The binder covers a mostly helical surface on H/ACA ribonucleoprotein complex subunit 2 from Nosematidae. Hydrophobic and polar side chains alternate along the center of this patch, with acidic residues toward either end.

Target sequence: MEDGKYTPVGQEKNKKILEFITQMSKSKNVRKGVNETTKCINKGTAKLVVIAVDSEPQEITYSLPILCEDKGVPFIHIKSKIALGKSCFVERPVIACCINVLKDKEGLRIEDRIREIIN

Starting binder, a 65-residue minibinder: GRERELRRMIEEKESELRDFAAKGMLSPDGTEADRAEAERVRRELAALVEEYYAFMRELRAFLAQ

Backbone model:
Amino acid sequence: MEDGKYTPVGQEKNKKILEFITQMSKSKNVRKGVNETTKCINKGTAKLVVIAVDSEPQEITYSLPILCEDKGVPFIHIKSKIALGKSCFVERPVIACCINVLKDKEGLRIEDRIREIIN
Amino acid sequence: GRERELRRMIEEKESELRDFAAKGMLSPDGTEADRAEAERVRRELAALVEEYYAFMRELRAFLAQ
């Protein structure tokens, strides 16, 4: 296992990511689940992938960083699948999701926000 | 190549593990045999991922020469 590959972001960035996911969920720009996230990465519409480190077992999300690196999609680990589920407005844990955007003016603005958040 | 082969194997094992989780095989209420089977698949998946990253590290070092 490579150091840092599955390390969640710090508390402040974790909060910012969850708030961003909440906003993107309201605008219907989030796809939830490992399968849906994988589809979006392969289609090229995923602009950020968010992975919770507390999935059980943790190994069920390990393919996502591999695919993201292959497709050039930024990804980030956060602490809690329960918190991510809340940000996605579902009554269940969410172990992975993606920001899914179309290539239009709003999508370009979202990509700029992503760059600001992950730096 | 070996990279794509490893990715396919990882995806297959991940799907298998997800199916086991859906069947309750990782549950503490499940049988010991079911948990042992699921643990085996979990370990195989982790080993494949380690092999993938080891392979990619070697490949990148070679290509950087």

Two binder helices and a loop meet the target, chiefly from its P57 to its D70. All structures and changes in binding here are predictions, not measurements. Each step makes substitutions in the parent, the best binder so far, which stays in place unless a variant is carried forward.

## Step 1: R42G

Q: Does R42G damage the interface?

A: Yes, predicted binding suffers badly. R42, in the binder's second helix, rests against target P57 and E59 and forms a salt bridge with E59. Glycine can do neither and tends to destabilize helices. The variant cannot be placed reliably on the target.

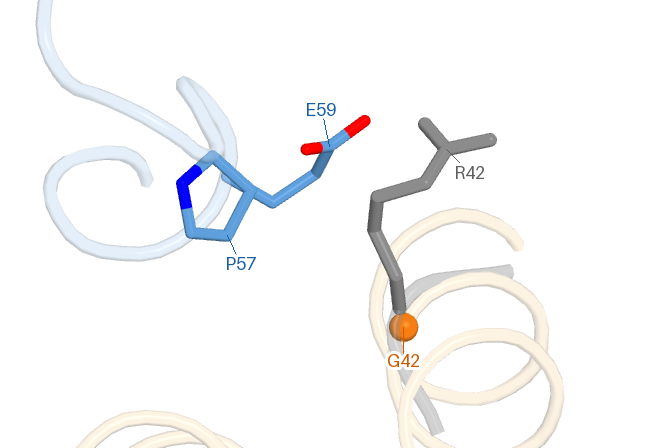
R42G is overlaid on the parent's pose near target P57 and E59, with the old side chain gray, the new orange and target residues blue. In every panel, a dashed line is a polar contact in that particular model; only those that persist from model to model count as bonds in the text.

## Step 2: E14L/Y52F

Q: How does E14L/Y52F change binding?

A: It sharply erodes predicted binding. E14, in the first helix, touches target I60 and hydrogen-bonds to target S63, while Y52, in the second, meets target I66. Leucine cannot make that bond, and phenylalanine lacks tyrosine's hydroxyl. The pose is uncertain, and either change could be responsible.

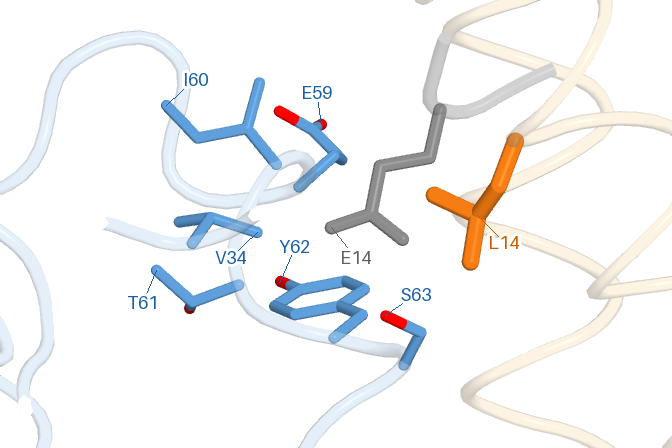
E14L is shown with target V34 and E59 through S63.

## Step 3: L45Y

Q: Does L45Y do anything to binding?

A: Yes, it is predicted to weaken it greatly. L45, in the second helix, lies against target E59. A rigid ring may be too bulky here, though no dependable pose confirms this.

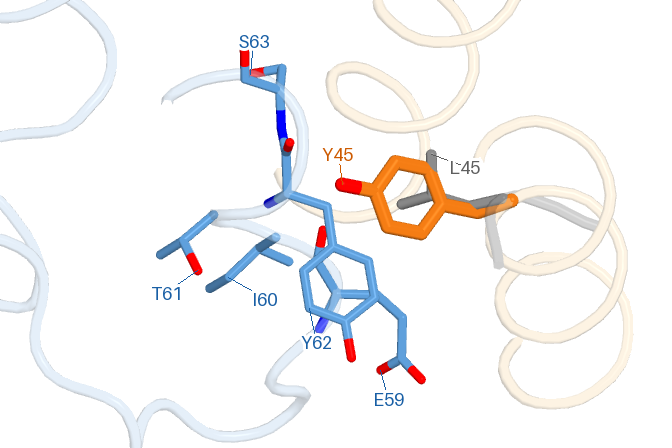
L45Y is overlaid on the parent's pose beside target E59 through S63.

## Step 4: L17M

Q: Is the L17M variant a tighter or looser binder than the parent?

A: Looser, by prediction. L17, in the first helix, nestles against target P57 and I60. Methionine is also hydrophobic, but its flexible, unbranched chain may fit less snugly. Its own contacts remain unresolved.

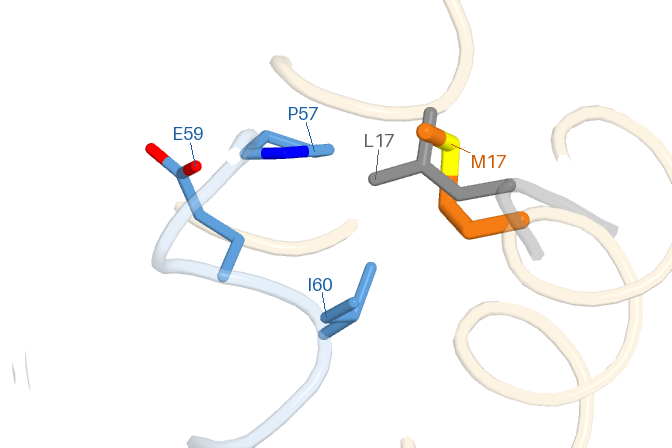
L17M is shown with target P57, E59 and I60.

## Step 5: V49I/Y53L

Q: Does V49I/Y53L retain less affinity than the parent?

A: Yes, far less is predicted. On the second helix, V49 touches target Y62 and I66, and Y53 touches target K5 and I66. Enlarging one and shrinking the other may upset the fit around I66, but the pose is unreliable and the effects cannot be separated.

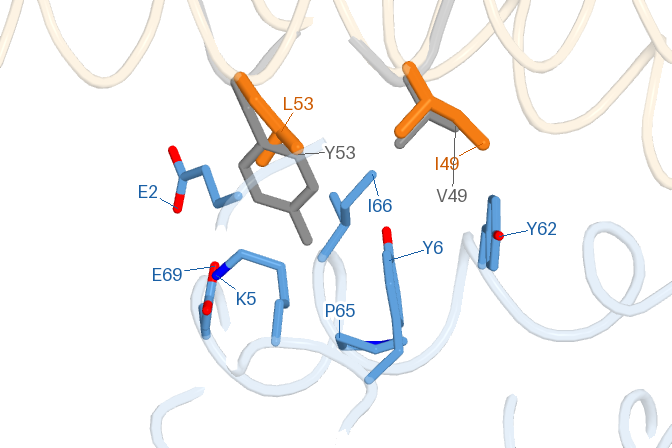
V49I/Y53L is overlaid on the parent's pose near target K5, Y62 and I66.

## Step 6: R18D

Q: Does R18D harm the interface?

A: Yes, modelled binding suffers heavily. R18, in the first helix, hydrogen-bonds to target N35. Aspartate is short, negative and a poor helix former, and may be unwelcome near target V34 and I60. No clear pose emerges to test that idea.

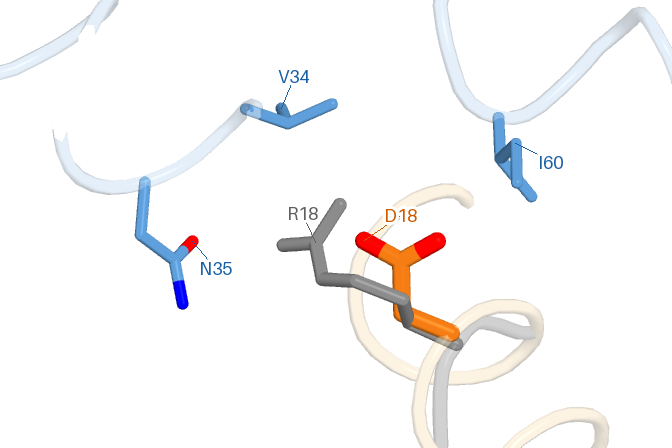
R18D is overlaid on the parent's pose near target V34, N35 and I60.

## Step 7: I10Y

Q: What does I10Y do to binding?

A: It erodes predicted binding severely. I10, in the first helix, sits against the small target residue S63. Tyrosine may overfill this space, although the variant's placement is uncertain.

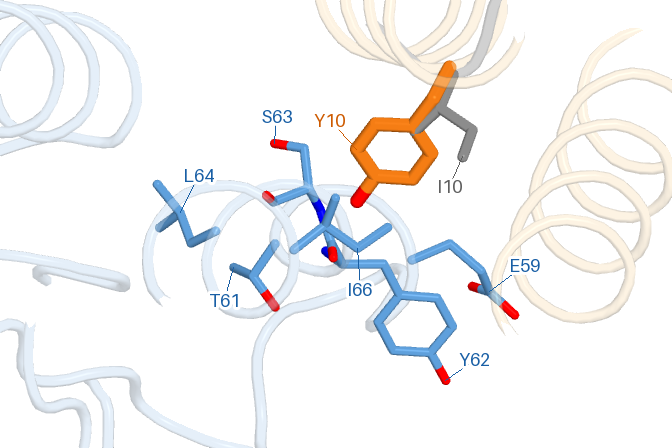
I10Y is overlaid on the parent's pose near target Y62, S63 and I66.

## Step 8: L45Q/Y52H

Q: Does L45Q/Y52H affect binding at all?

A: Yes, it is expected to weaken it greatly. The parent's L45 and Y52 cover target E59 and I66, respectively. Both replacements are more polar and may pack less well, but without a trustworthy pose neither can be singled out.

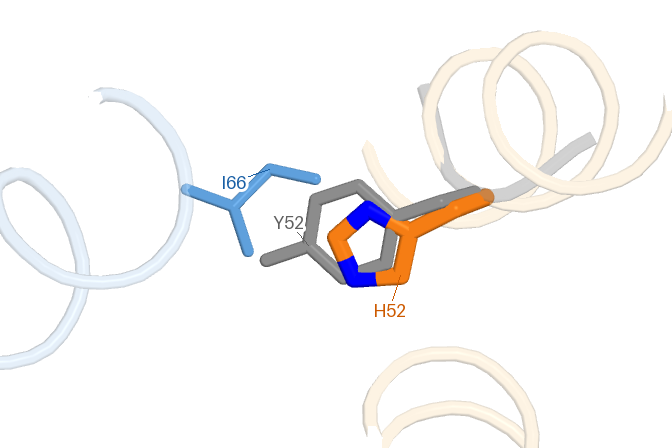
Y52H is overlaid on the parent's pose beside target I66.

## Step 9: R35S/E50R

Q: Does R35S/E50R bind more tightly or more loosely?

A: More loosely, in the model. Both positions lie in the second helix, where R35 has no lasting target contact and E50 touches target M1. One positive charge disappears and a negative one is reversed. The pose is doubtful, and these sparse contacts do not explain the loss.

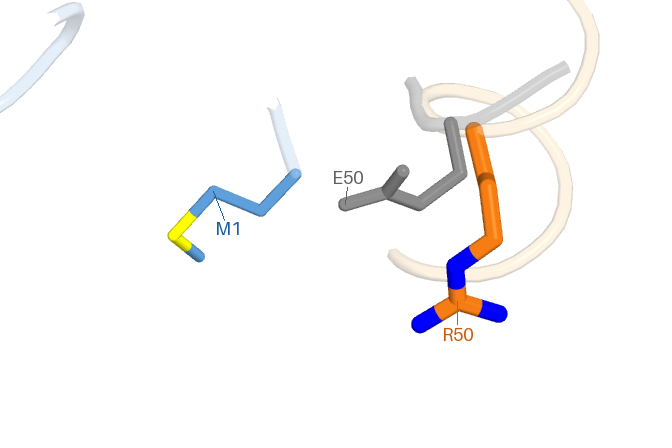
E50R is overlaid on the parent's pose beside target M1.

## Step 10: Y53M/R57H

Q: Does Y53M/R57H keep less affinity than the parent?

A: Yes, much less is computed. Binder Y53 lies against target K5 and I66, while binder R57, farther along the helix, makes no consistent contact. Losing the aromatic ring is a plausible cause, but it is not isolated, and the pose is unsettled.

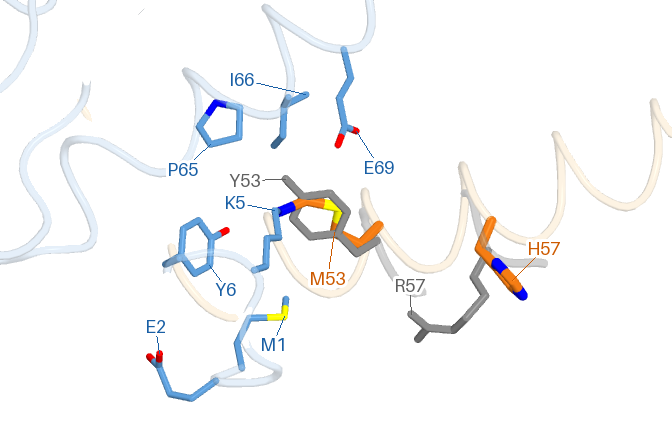
Y53M/R57H is shown with target residues including K5, I66 and E69.

## Step 11: E50Y

Q: Does E50Y damage the interface?

A: Yes, predicted binding suffers. Binder E50 touches only target M1, at the end of the chain. Tyrosine trades its charge for a large ring and yields no reliable pose. That lone contact offers little explanation.

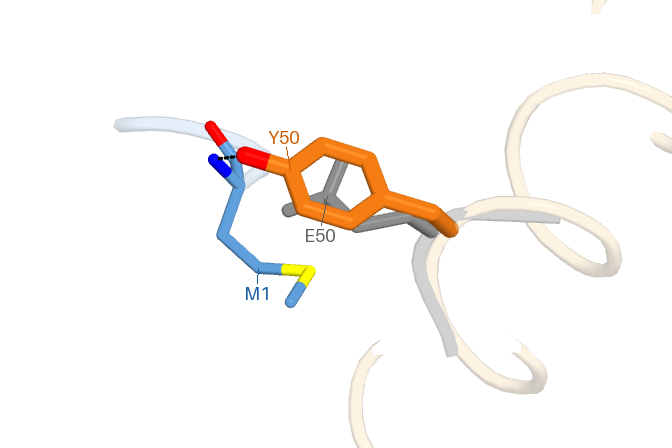
E50Y is shown beside target M1.

## Step 12: E14R/E50R

Q: How does E14R/E50R alter binding?

A: It strongly erodes predicted binding. Two binder glutamates, one against target I60 and S63 and one beside target M1, become long and positive. Arginine may crowd position 14, but the pose is uncertain and E50R may contribute.

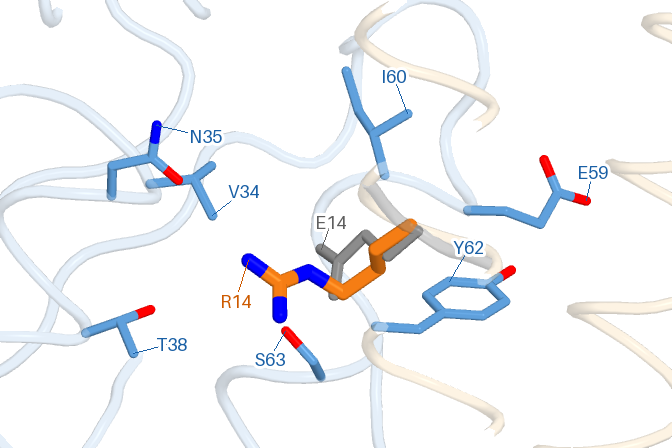
E14R is overlaid on the parent's pose near target N35, I60 and S63.

## Step 13: E14R/Y53W

Q: Does E14R/Y53W make any difference to binding?

A: Yes, the model has it far weaker. Larger side chains replace binder E14, bonded to target S63, and binder Y53, against target K5 and I66. Either might crowd the interface, and no convincing pose distinguishes them.

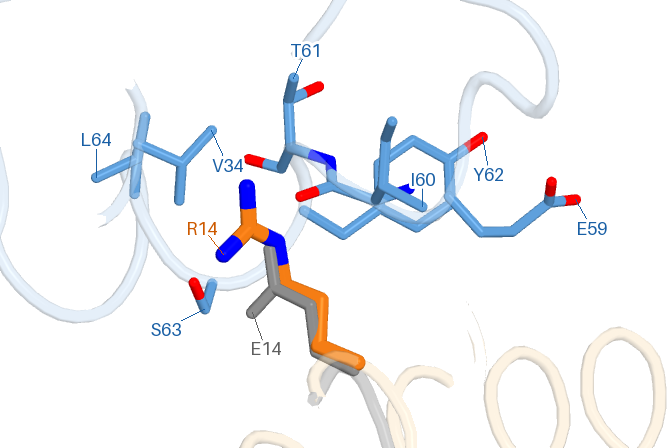
E14R is overlaid on the parent's pose near target V34 and E59 through L64.

## Step 14: E14N

Q: Is the E14N variant tighter or looser than the parent?

A: Much tighter, by prediction. Like E14, binder N14 touches and hydrogen-bonds to target S63, but it adds hydrogen bonds to the backbone of target E59, I60 and S63. Binder R7 also comes to rest against target D70.

Asparagine's short, neutral amide can both donate and accept hydrogen bonds, which probably suits this close approach to the backbone. Glutamate only accepts, leucine does neither, and arginine is much longer. E14N is carried forward.

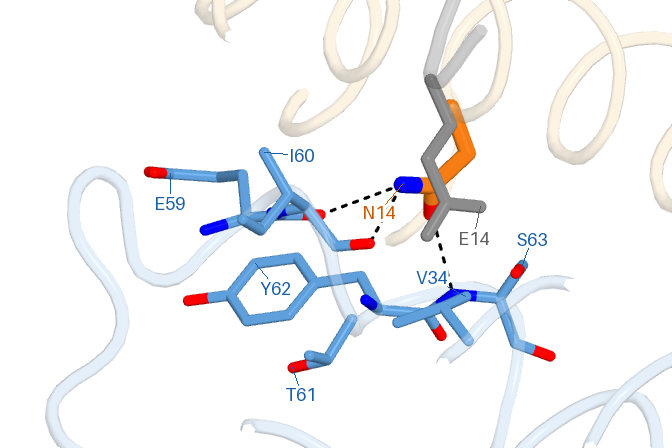
E14N is shown with target V34 and E59 through S63.

## Step 15: V49I/E50R

Q: Does V49I/E50R retain less affinity than the new parent?

A: Yes, far less is predicted. Binder V49 touches target Y62 and I66, whereas I49 keeps only Y62. Binder E50 grazes target M1, and R50 has no persistent contact. The lost I66 packing may matter, though both substitutions could play a part.

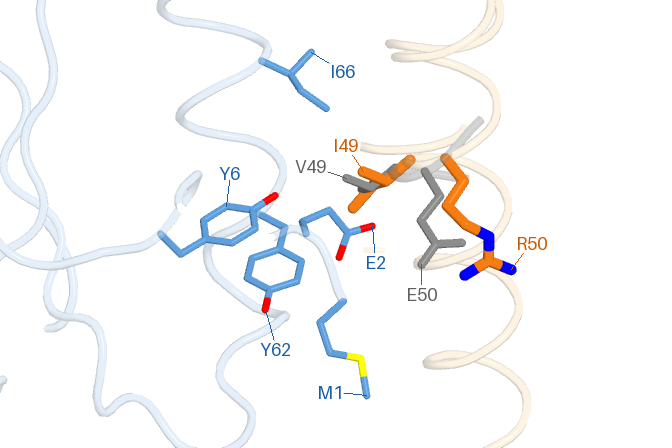
V49I/E50R is shown with target M1, E2, Y6, Y62 and I66.

## Step 16: E11M/L26F

Q: Does E11M/L26F hurt the interface?

A: No, it is predicted to benefit binding. In the first helix, E11 only brushes target T38 and S63, and M11 also reaches lightly to target L67. In the binder's loop, F26 meets target P57 as L26 did. Methionine suits a leucine neighbor, and aromatic rings often stack well on proline, so either could help. Both are carried forward.

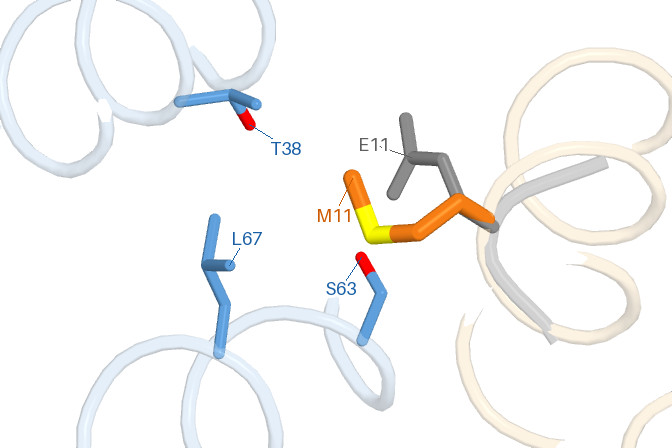
E11M is shown with target T38, S63 and L67.

## Step 17: R18V

Q: How does R18V change binding?

A: It boosts predicted binding. In this parent, binder R18 touches target V34 and I60 and hydrogen-bonds to target N35. Valine gives up the bond but keeps both hydrophobic contacts. Elsewhere, binder M11 settles against target S63 and L67, binder R60 gains a salt bridge with target E69, and binder N14 loses its packing against target I60.

Since aspartate fared poorly here in the earlier parent, nonpolar contact seems to matter more than the bond to N35. R18V is carried forward.

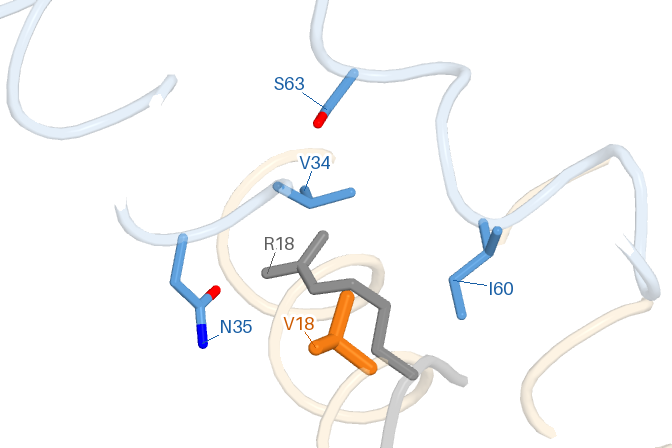
R18V is shown with target V34, N35, I60 and S63.

## What the target wants

The best design carries E11M/E14N/R18V/L26F. It has a confidently modelled interface and is predicted to bind far better than the start.

Final sequence: GRERELRRMIMEKNSELVDFAAKGMFSPDGTEADRAEAERVRRELAALVEEYYAFMRELRAFLAQ

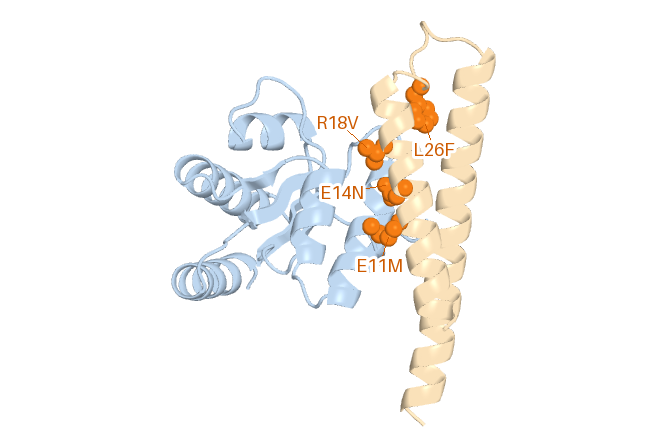
The final complex shows the target in pale blue, the binder in pale orange and the substituted side chains as orange spheres.

The predictions favor a small, neutral amide at binder position 14, hydrogen-bonding to target S63 and the backbone of I60 and S63. Around it they favor hydrophobic binder residues: I10 against target S63 and I66, L17 against E59 and I60, and V18 against V34 and I60. Binder M11, by target L67, and F26, by target P57, are supported only as a pair.

On the second helix, they favor keeping binder L45 against target E59, and V49, Y52 and Y53 around target I66, although those three were changed only in combinations. Binder arginines 42, 60 and 7 pair with target E59, E69 and D70, respectively, and only R42 was tested.

The predictions argue against glycine at binder position 42, tyrosine at 10, 45 or 50, methionine at 17 and aspartate at 18. Every combination containing leucine or arginine at 14, isoleucine at 49, arginine at 50 or a replacement at 52 or 53 also lowers predicted binding.